# Editing a nanobody against a Hydrogenophaga response regulator

A phenylalanine on one of the target's helices sits amid the site, between a run of alanines and a strand. The target is a response regulator, or possibly one domain of it, from an unclassified Hydrogenophaga.

Target: MNTQDLDVLIVDDSRDAADSLTTLMTLQGHRAQAAYSGQEAIAAVARSRPLCVLLDVHMPDMDGLALVHALREQCGENLVLIAVTGSDADDELAAEVFALVDYHFTKPVSAEALAKVLSA

Starting nanobody: EVQLVESGGGLVQAGESLRLSCAASGSIISRANAGWYRQPPGKQREGVAAITSSGSTWYAESVKGRFAISKANAKNTVYLQMNSLRPEDTAVYYCKVNFDNFAYWGQGTQVTVSS

Structure prediction before any mutation:
Amino acid sequence: MNTQDLDVLIVDDSRDAADSLTTLMTLQGHRAQAAYSGQEAIAAVARSRPLCVLLDVHMPDMDGLALVHALREQCGENLVLIAVTGSDADDELAAEVFALVDYHFTKPVSAEALAKVLSA
Amino acid sequence: EVQLVESGGGLVQAGESLRLSCAASGSIISRANAGWYRQPPGKQREGVAAITSSGSTWYAESVKGRFAISKANAKNTVYLQMNSLRPEDTAVYYCKVNFDNFAYWGQGTQVTVSS
């Protein structure tokens, strides 16, 4: 039984964005799940570590930087992290996030780009 | 395809300085985020310093005040100036560049700091 083998956890406070990307990834044959806050993401990773977490840097209940730090403390480099931002306007946040994650995407997130990371 | 070549590593004594260079193929550094990472012997790779396309920087706490990241857009190169080196800084150092939603890594350059 393979219920704990998640390819990607998609973390975004926009339910529509998270659900849309999750659906597209699932239709492409990937095991995908959405989380709509940093707290949900931390809980989900604690239950079963996915191959990859894609996270929105700006979320209402936890900033994305704090989430990145938490996931790196929990999983180290055994978890592929992809950070998503809406723009490059916050240069200091972007520098720190970039240093801690494996990939940095700008919105809108392409299912094709995410699939390429998962197949690497 | 982007290729990154690190150089500048070597064997030095504690307290000395080294400057690492990361030359990228193509004219991409001005629009890329770049960083330096290191993997100490027997340990996981860790971020050391990062610089955004606009020039904002970040440093790991263990290197603040001793290391400086910079870039020369005209030379399409990212640098890491490492001062006051300690034996704990011994590692393979890797350059990473994030451009157009892709991440590119160099092959790594060894830095060894003897006491």
């Amino acid at each position: 039984m393979n219920t704990q083998d998640l390819d990607v956890l998609i973390v975004d406070d926009s339910r529509d964005a998270a659900d849309s990307l999750t659906t597209l990834m699932t239709l492409q044959g990937h095991r995908a799940q959405a989380a709509y806050s940093g707290q949900e993401a931390i809980a989900a990773v604690a239950r079963s570590r996915p191959l990859c977490v894609l996270l929105d840097v700006h979320m209402p209940d936890m900033d994305g930087l704090a989430l990145v730090h938490a996931l790196r403390e929990q999983c180290g480099e055994n978890l592929v992290l992809i950070a998503v931002t809406g723009s490059d306007a916050d240069d200091e946040l972007a520098a720190e996030v970039f240093a801690l994650v494996d990939y940095h995407f700008t919105k809108p997130v392409s299912a094709e780009a995410l699939a390429k990371v998962l197949s690497a | 395809e982007v290729q990154l070549v690190e150089s500048g590593g070597g064997l030095v004594q504690a307290g000395e300085s080294l400057r690492l260079s990361c030359a990228a193929s193509g004219s991409i550094i001005s629009r890329a985020n770049a960083g330096w990472y290191r993997q100490p012997p027997g340990k996981q790779r860790e971020g050391v310093a990062a610089i955004t396309s606009s020039g904002s920087t970040w440093y790991a706490e263990s290197v603040k005040g001793r290391f400086a990241i910079s870039k020369a857009n005209a030379k399409n190169t990212v640098y890491l100036q490492m001062n006051s080196l300690r034996p704990e800084d011994t590692a393979v150092y890797y350059c990473k560049v994030n451009f157009d939603n892709f991440a590119y890594w160099g092959q790594g350059t060894q830095v060894t700091v003897s006491s």

All structures and binding outcomes here come from computation, not experiment. Numbering is sequential along each chain rather than by an antibody scheme. Each mutant is made from, and compared with, the best so far, called the working design. Edited positions always belong to the binder.

## 1. Positions 50, 96 and 98

Changing A to I at position 50, K to M at 96 and N to F at 98 is predicted to impair binding. No reliable complex emerges. All three original residues touch target F98, and the two in CDR3 hydrogen-bond to target backbone, which their hydrophobic replacements cannot do through their side chains.

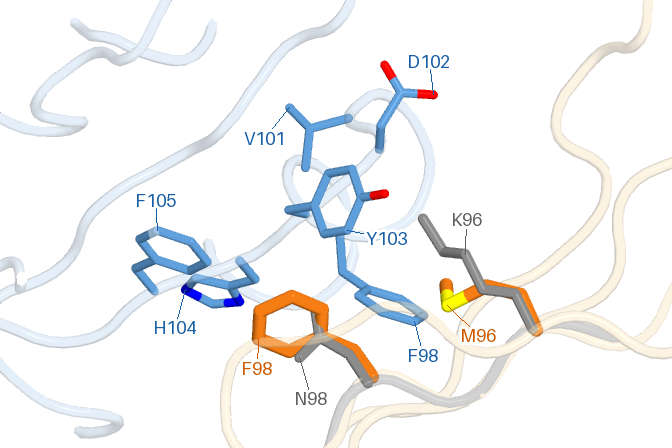
Edits at 96 and 98 overlaid on the earlier pose near target F98, V101 and H104, with old side chains gray, new ones orange and target residues blue. The close-ups each come from a single predicted structure, whose polar contacts are dashed; the text counts only contacts that most of the models share.

## 2. Positions 50 and 102

With A to G at position 50 and F to N at 102, predicted binding is about unchanged. Glycine gives up contact with target F98, while asparagine hydrogen-bonds to target K116, where phenylalanine rested. Gain and loss may offset each other. The starting design stays.

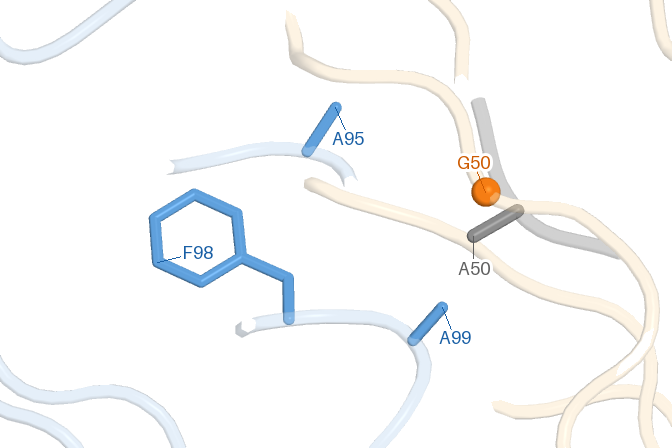
A to G at position 50, beside target A95, F98 and A99.

## 3. Positions 57, 102 and 103

The mutant with T to M at position 57, F to N at 102 and A to P at 103 is more likely to bind, by the model, and becomes the working design. The contacts do not explain why: M57 still only grazes target A95, N102 finds no lasting partner, and P103 keeps alanine's contact with target Y103. Proline may stiffen CDR3, but no edit is isolated.

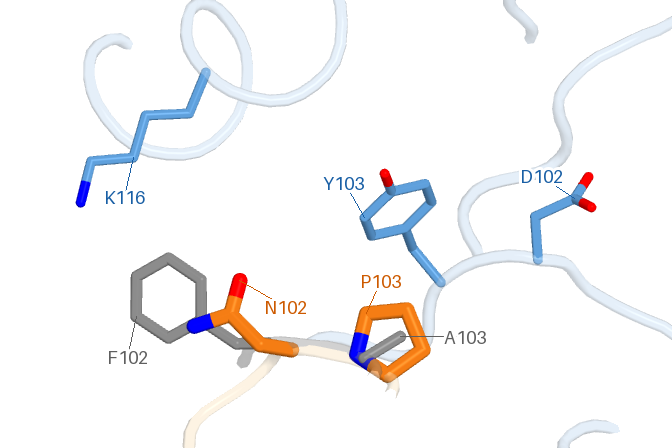
Edits at 102 and 103, near target D102, Y103 and K116.

## 4. Positions 100 and 102

After D to E at position 100 and N to F at 102, the modelled interface improves, and both edits are kept. Position 100 stays out of steady contact. The restored phenylalanine now lies against target Y103, F105, A113, K116 and V117, a largely nonpolar patch that plausibly suits a ring better than an amide.

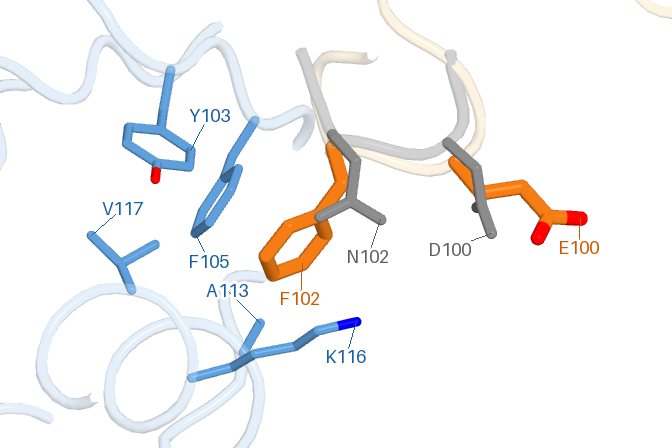
Edits at 100 and 102, with target Y103, F105, A113, K116 and V117.

## 5. Positions 33, 35 and 56

Together, N to K at position 33, G to L at 35 and S to R at 56 are predicted to diminish binding. The nanobody docks differently. K33 leaves target F98 for salt bridges with E77 and D102, but nears the like-charged R72, and position 56 loses target D90 and D91. The larger side chains may not fit the original arrangement.

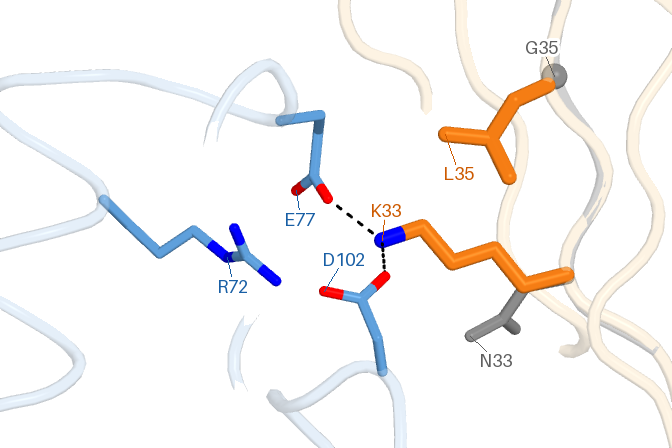
Edits at 33 and 35, with the old binder overlaid on the new pose near target R72, E77 and D102.

## 6. Positions 34 and 103

With A to L at position 34 and P to I at 103, the nanobody is predicted to bind far more weakly. The model cannot place it reliably. Binder A34 only brushes target F98, so leucine might disturb the nanobody's own core, while isoleucine removes the proline ring resting on target Y103.

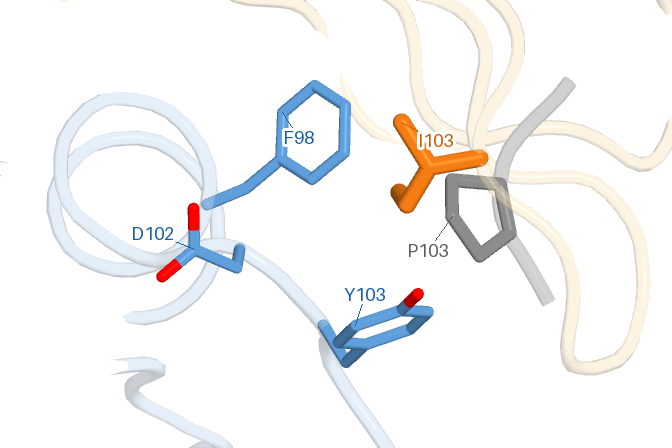
P to I at position 103, near target F98, D102 and Y103.

## 7. Positions 56, 98 and 101

Combining S to A at position 56, N to Q at 98 and N to G at 101 leaves predicted binding about level, and the mutant is not kept. Binder Q98 preserves the hydrogen bond to target H104's backbone, suggesting that either amide can serve. A56 and G101 give up bonds to the backbone of target D90 and T106, respectively.

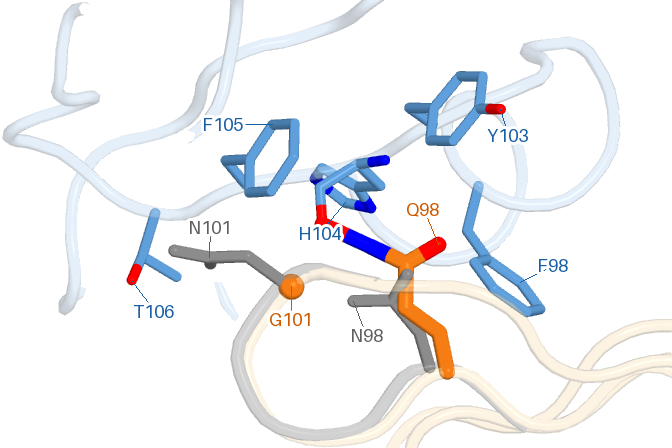
Edits at 98 and 101, beside target F98, H104, F105 and T106.

## 8. Positions 54 and 102

The modelled interface deteriorates with S to F at position 54 and F to I at 102. In CDR2, F54 touches target D90 but cannot supply serine's side-chain hydrogen bond. In CDR3, I102 loses the whole patch around target F105, perhaps because it is shorter and branched.

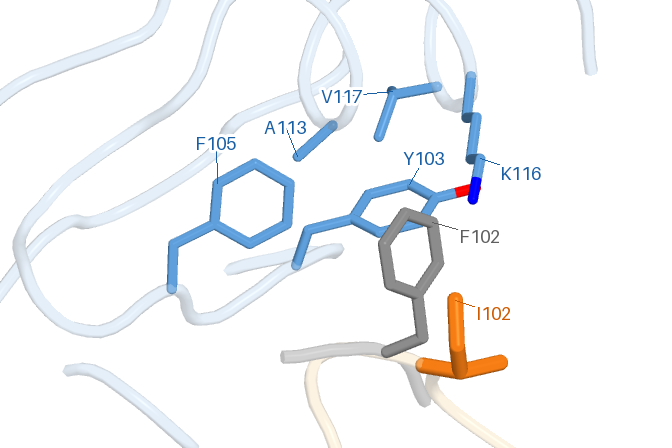
F to I at position 102, with target Y103, F105 and K116.

## 9. Position 58

A lone edit, W to L at position 58, makes the nanobody much less likely to bind, by the model. No dependable pose remains. The CDR2 tryptophan covers target A95, E96 and A99, where short alanines leave a flat helix face that leucine is probably too small to span.

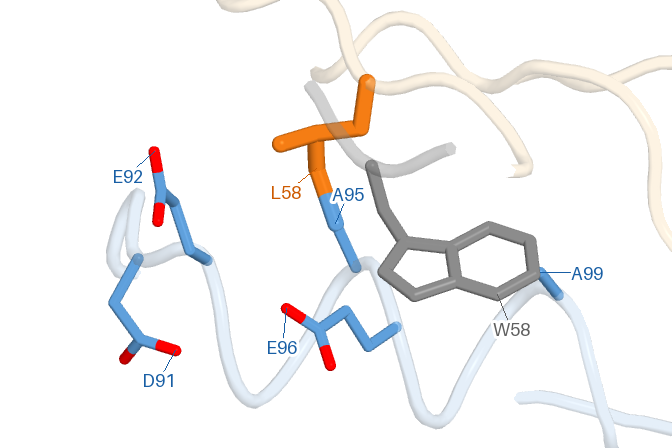
W to L at position 58, facing target A95, E96 and A99.

## 10. Positions 58 and 101

Pairing W to N at position 58 with N to W at 101 is predicted to impair binding severely. Docking is again uncertain. Position 101 loses the amide that bonds to target T106's backbone, though given mutant 9, removing W58 could alone account for the result.

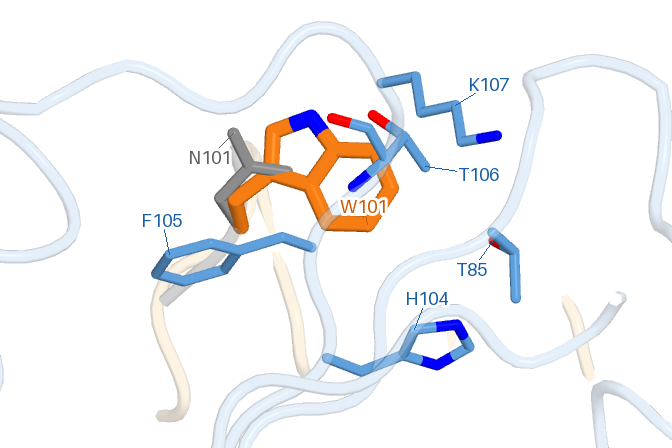
N to W at position 101, overlaid on the earlier pose near target H104, F105 and T106.

## 11. Positions 52 and 96

With T to Y at position 52 and K to S at 96, the modelled interface deteriorates sharply. The binder finds no convincing placement. Tyrosine may crowd target A94 and A95, where threonine fits, and serine probably cannot match lysine's reach to the backbone of target V101 and D102.

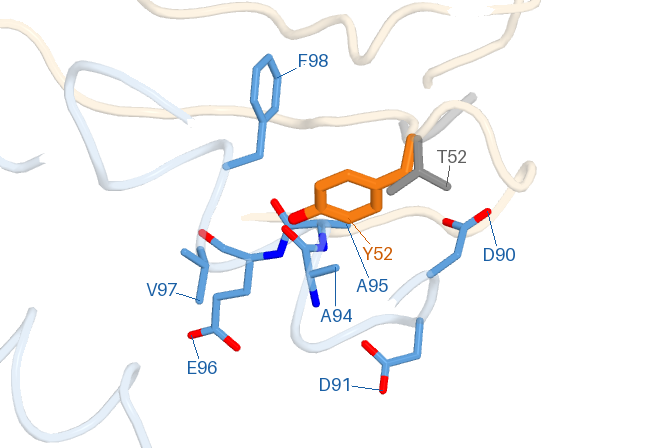
T to Y at position 52, overlaid on the earlier pose near target A94, A95 and F98.

## 12. Position 101

On its own, N to G at position 101 is predicted to boost binding and is carried forward. Asparagine's contacts with target F105 and T106 give way to a backbone-to-backbone hydrogen bond with H104, although some bonds elsewhere lapse. Glycine's flexibility may let CDR3 meet the strand directly. The companion edits in mutant 7 may have masked this benefit.

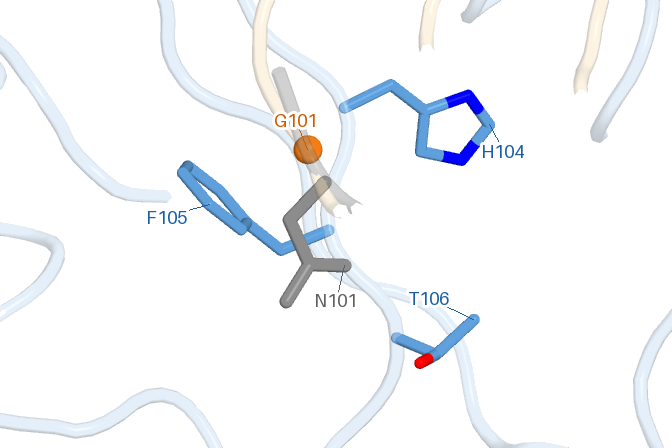
N to G at position 101, along target H104, F105 and T106.

## 13. Positions 35, 50 and 103

The mutant carrying G to Y at position 35, A to G at 50 and P to S at 103 is far less likely to bind, by the model. Its pose is unresolved. Glycine at 50 is tolerated in mutant 2, so suspicion falls more on tyrosine crowding target F98, or on losing the proline beside target Y103.

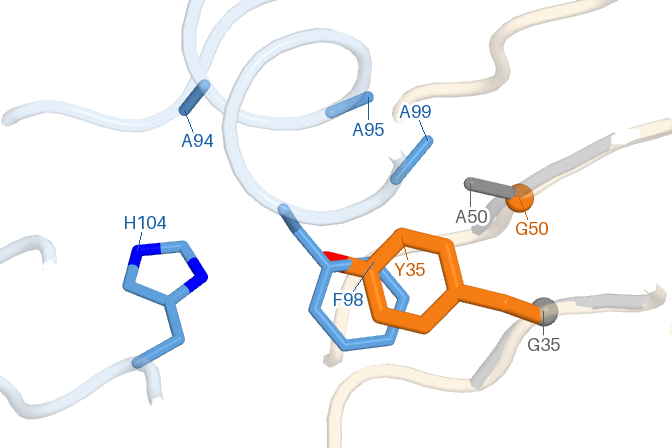
Edits at 35 and 50, overlaid on the earlier pose near target A95, F98 and A99.

## 14. Positions 53 and 56

With S to P at position 53 and S to A at 56, the nanobody is predicted to bind more tightly, and this becomes the working design. P53 just reaches target D90, and A56 retains contact with D91. Binder S54 and Y37 gain hydrogen bonds to the backbone of target D90 and F98, respectively. Proline may steady CDR2, though the two edits cannot be separated.

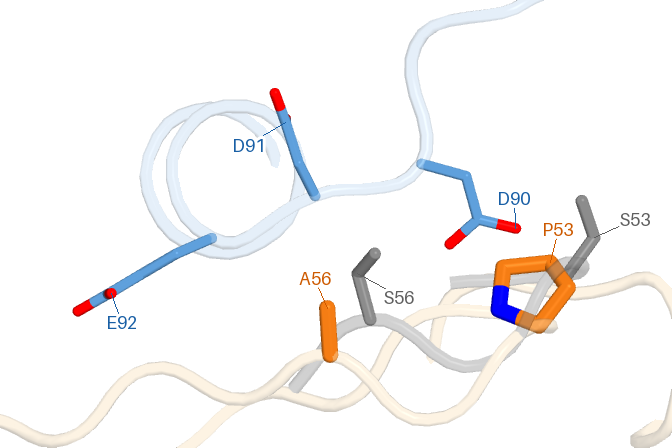
Edits at 53 and 56, beside target D90, D91 and E92.

## 15. Position 35

By itself, G to D at position 35 is predicted to diminish binding greatly. No trustworthy complex forms. Glycine lies at the edge of target F98, so aspartate probably forces both bulk and charge into a tight, nonpolar space.

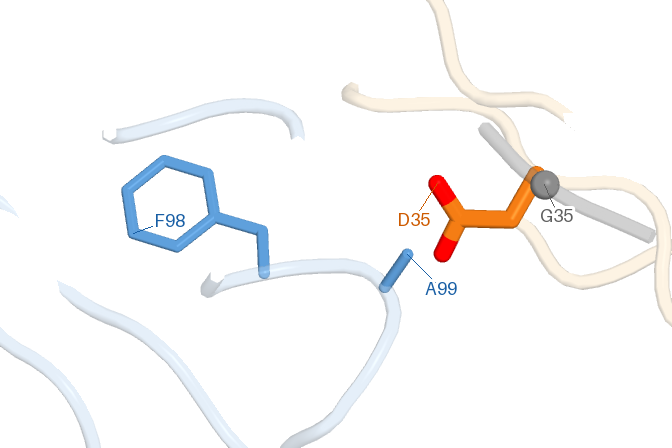
G to D at position 35, near target F98 and A99.

## 16. Positions 33, 35 and 50

Changing N to D at position 33, G to Y at 35 and A to V at 50 is predicted to impair binding heavily. The model settles on no pose. All three positions border target F98, so added charge or bulk could each be responsible.

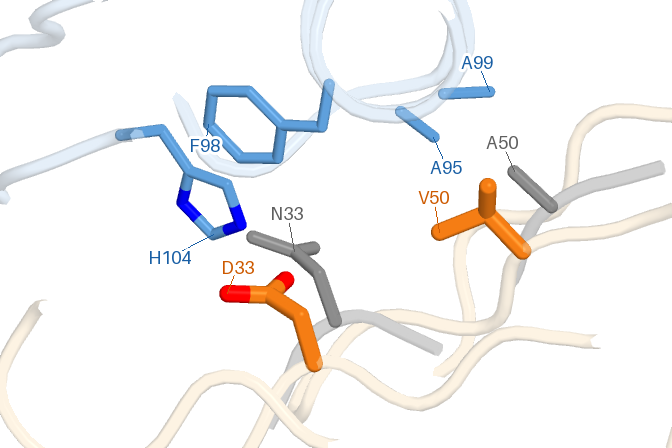
Edits at 33 and 50, around target A95, F98 and H104.

## 17. Positions 58 and 101

With W to H at position 58 and G to W at 101, the nanobody is predicted to bind much more weakly. H58 keeps target A95 and E96 but misses A99. W101 loses the backbone bond to target H104 and occupies the nonpolar patch, while binder F102 loses target F105 and K116. The two rings apparently compete for one surface.

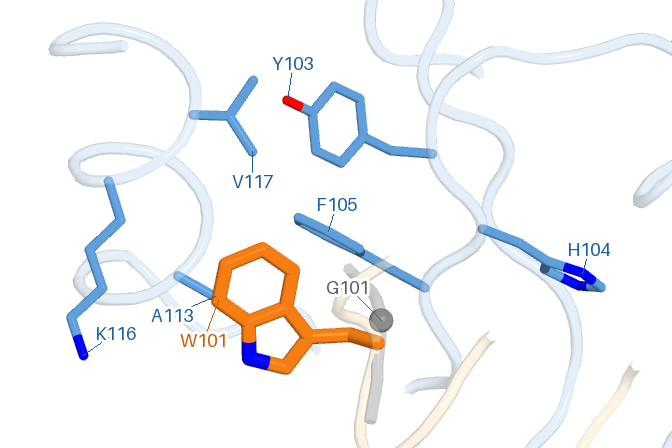
G to W at position 101, with target Y103, H104, F105 and K116.

## What the predictions favor

The best design overall is mutant 14: EVQLVESGGGLVQAGESLRLSCAASGSIISRANAGWYRQPPGKQREGVAAITPSGAMWYAESVKGRFAISKANAKNTVYLQMNSLRPEDTAVYYCKVNFEGFPYWGQGTQVTVSS

It carries P53, A56, M57, E100, G101 and P103, with F102 restored. It is predicted to bind far more tightly than the start, with moderate confidence in the modelled interface.

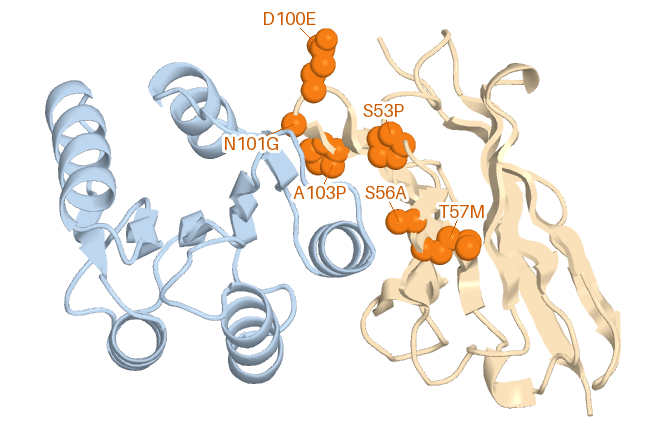
The final complex, with the target pale blue, the binder pale orange and side chains that differ from the start as orange spheres.

Around target F98, the predictions favor small residues at binder positions 35 and 50, with N33, Y37, K96 and an amide at 98 alongside, the last three bonding to target backbone. The neighbouring helix face wants the broad ring of W58. Near target D90, small hydroxyl side chains at 52 and 54 supply hydrogen bonds, accompanied by P53 and A56. In CDR3, glycine at 101 meets the strand at target H104, phenylalanine at 102 covers the adjacent nonpolar patch, and proline at 103 rests on target Y103.

The predictions argue most directly against shrinking W58 or placing an acid at 35. From combined edits, they also disfavor bulk at 35, 50, 52 and 101, and replacing K96 or P103.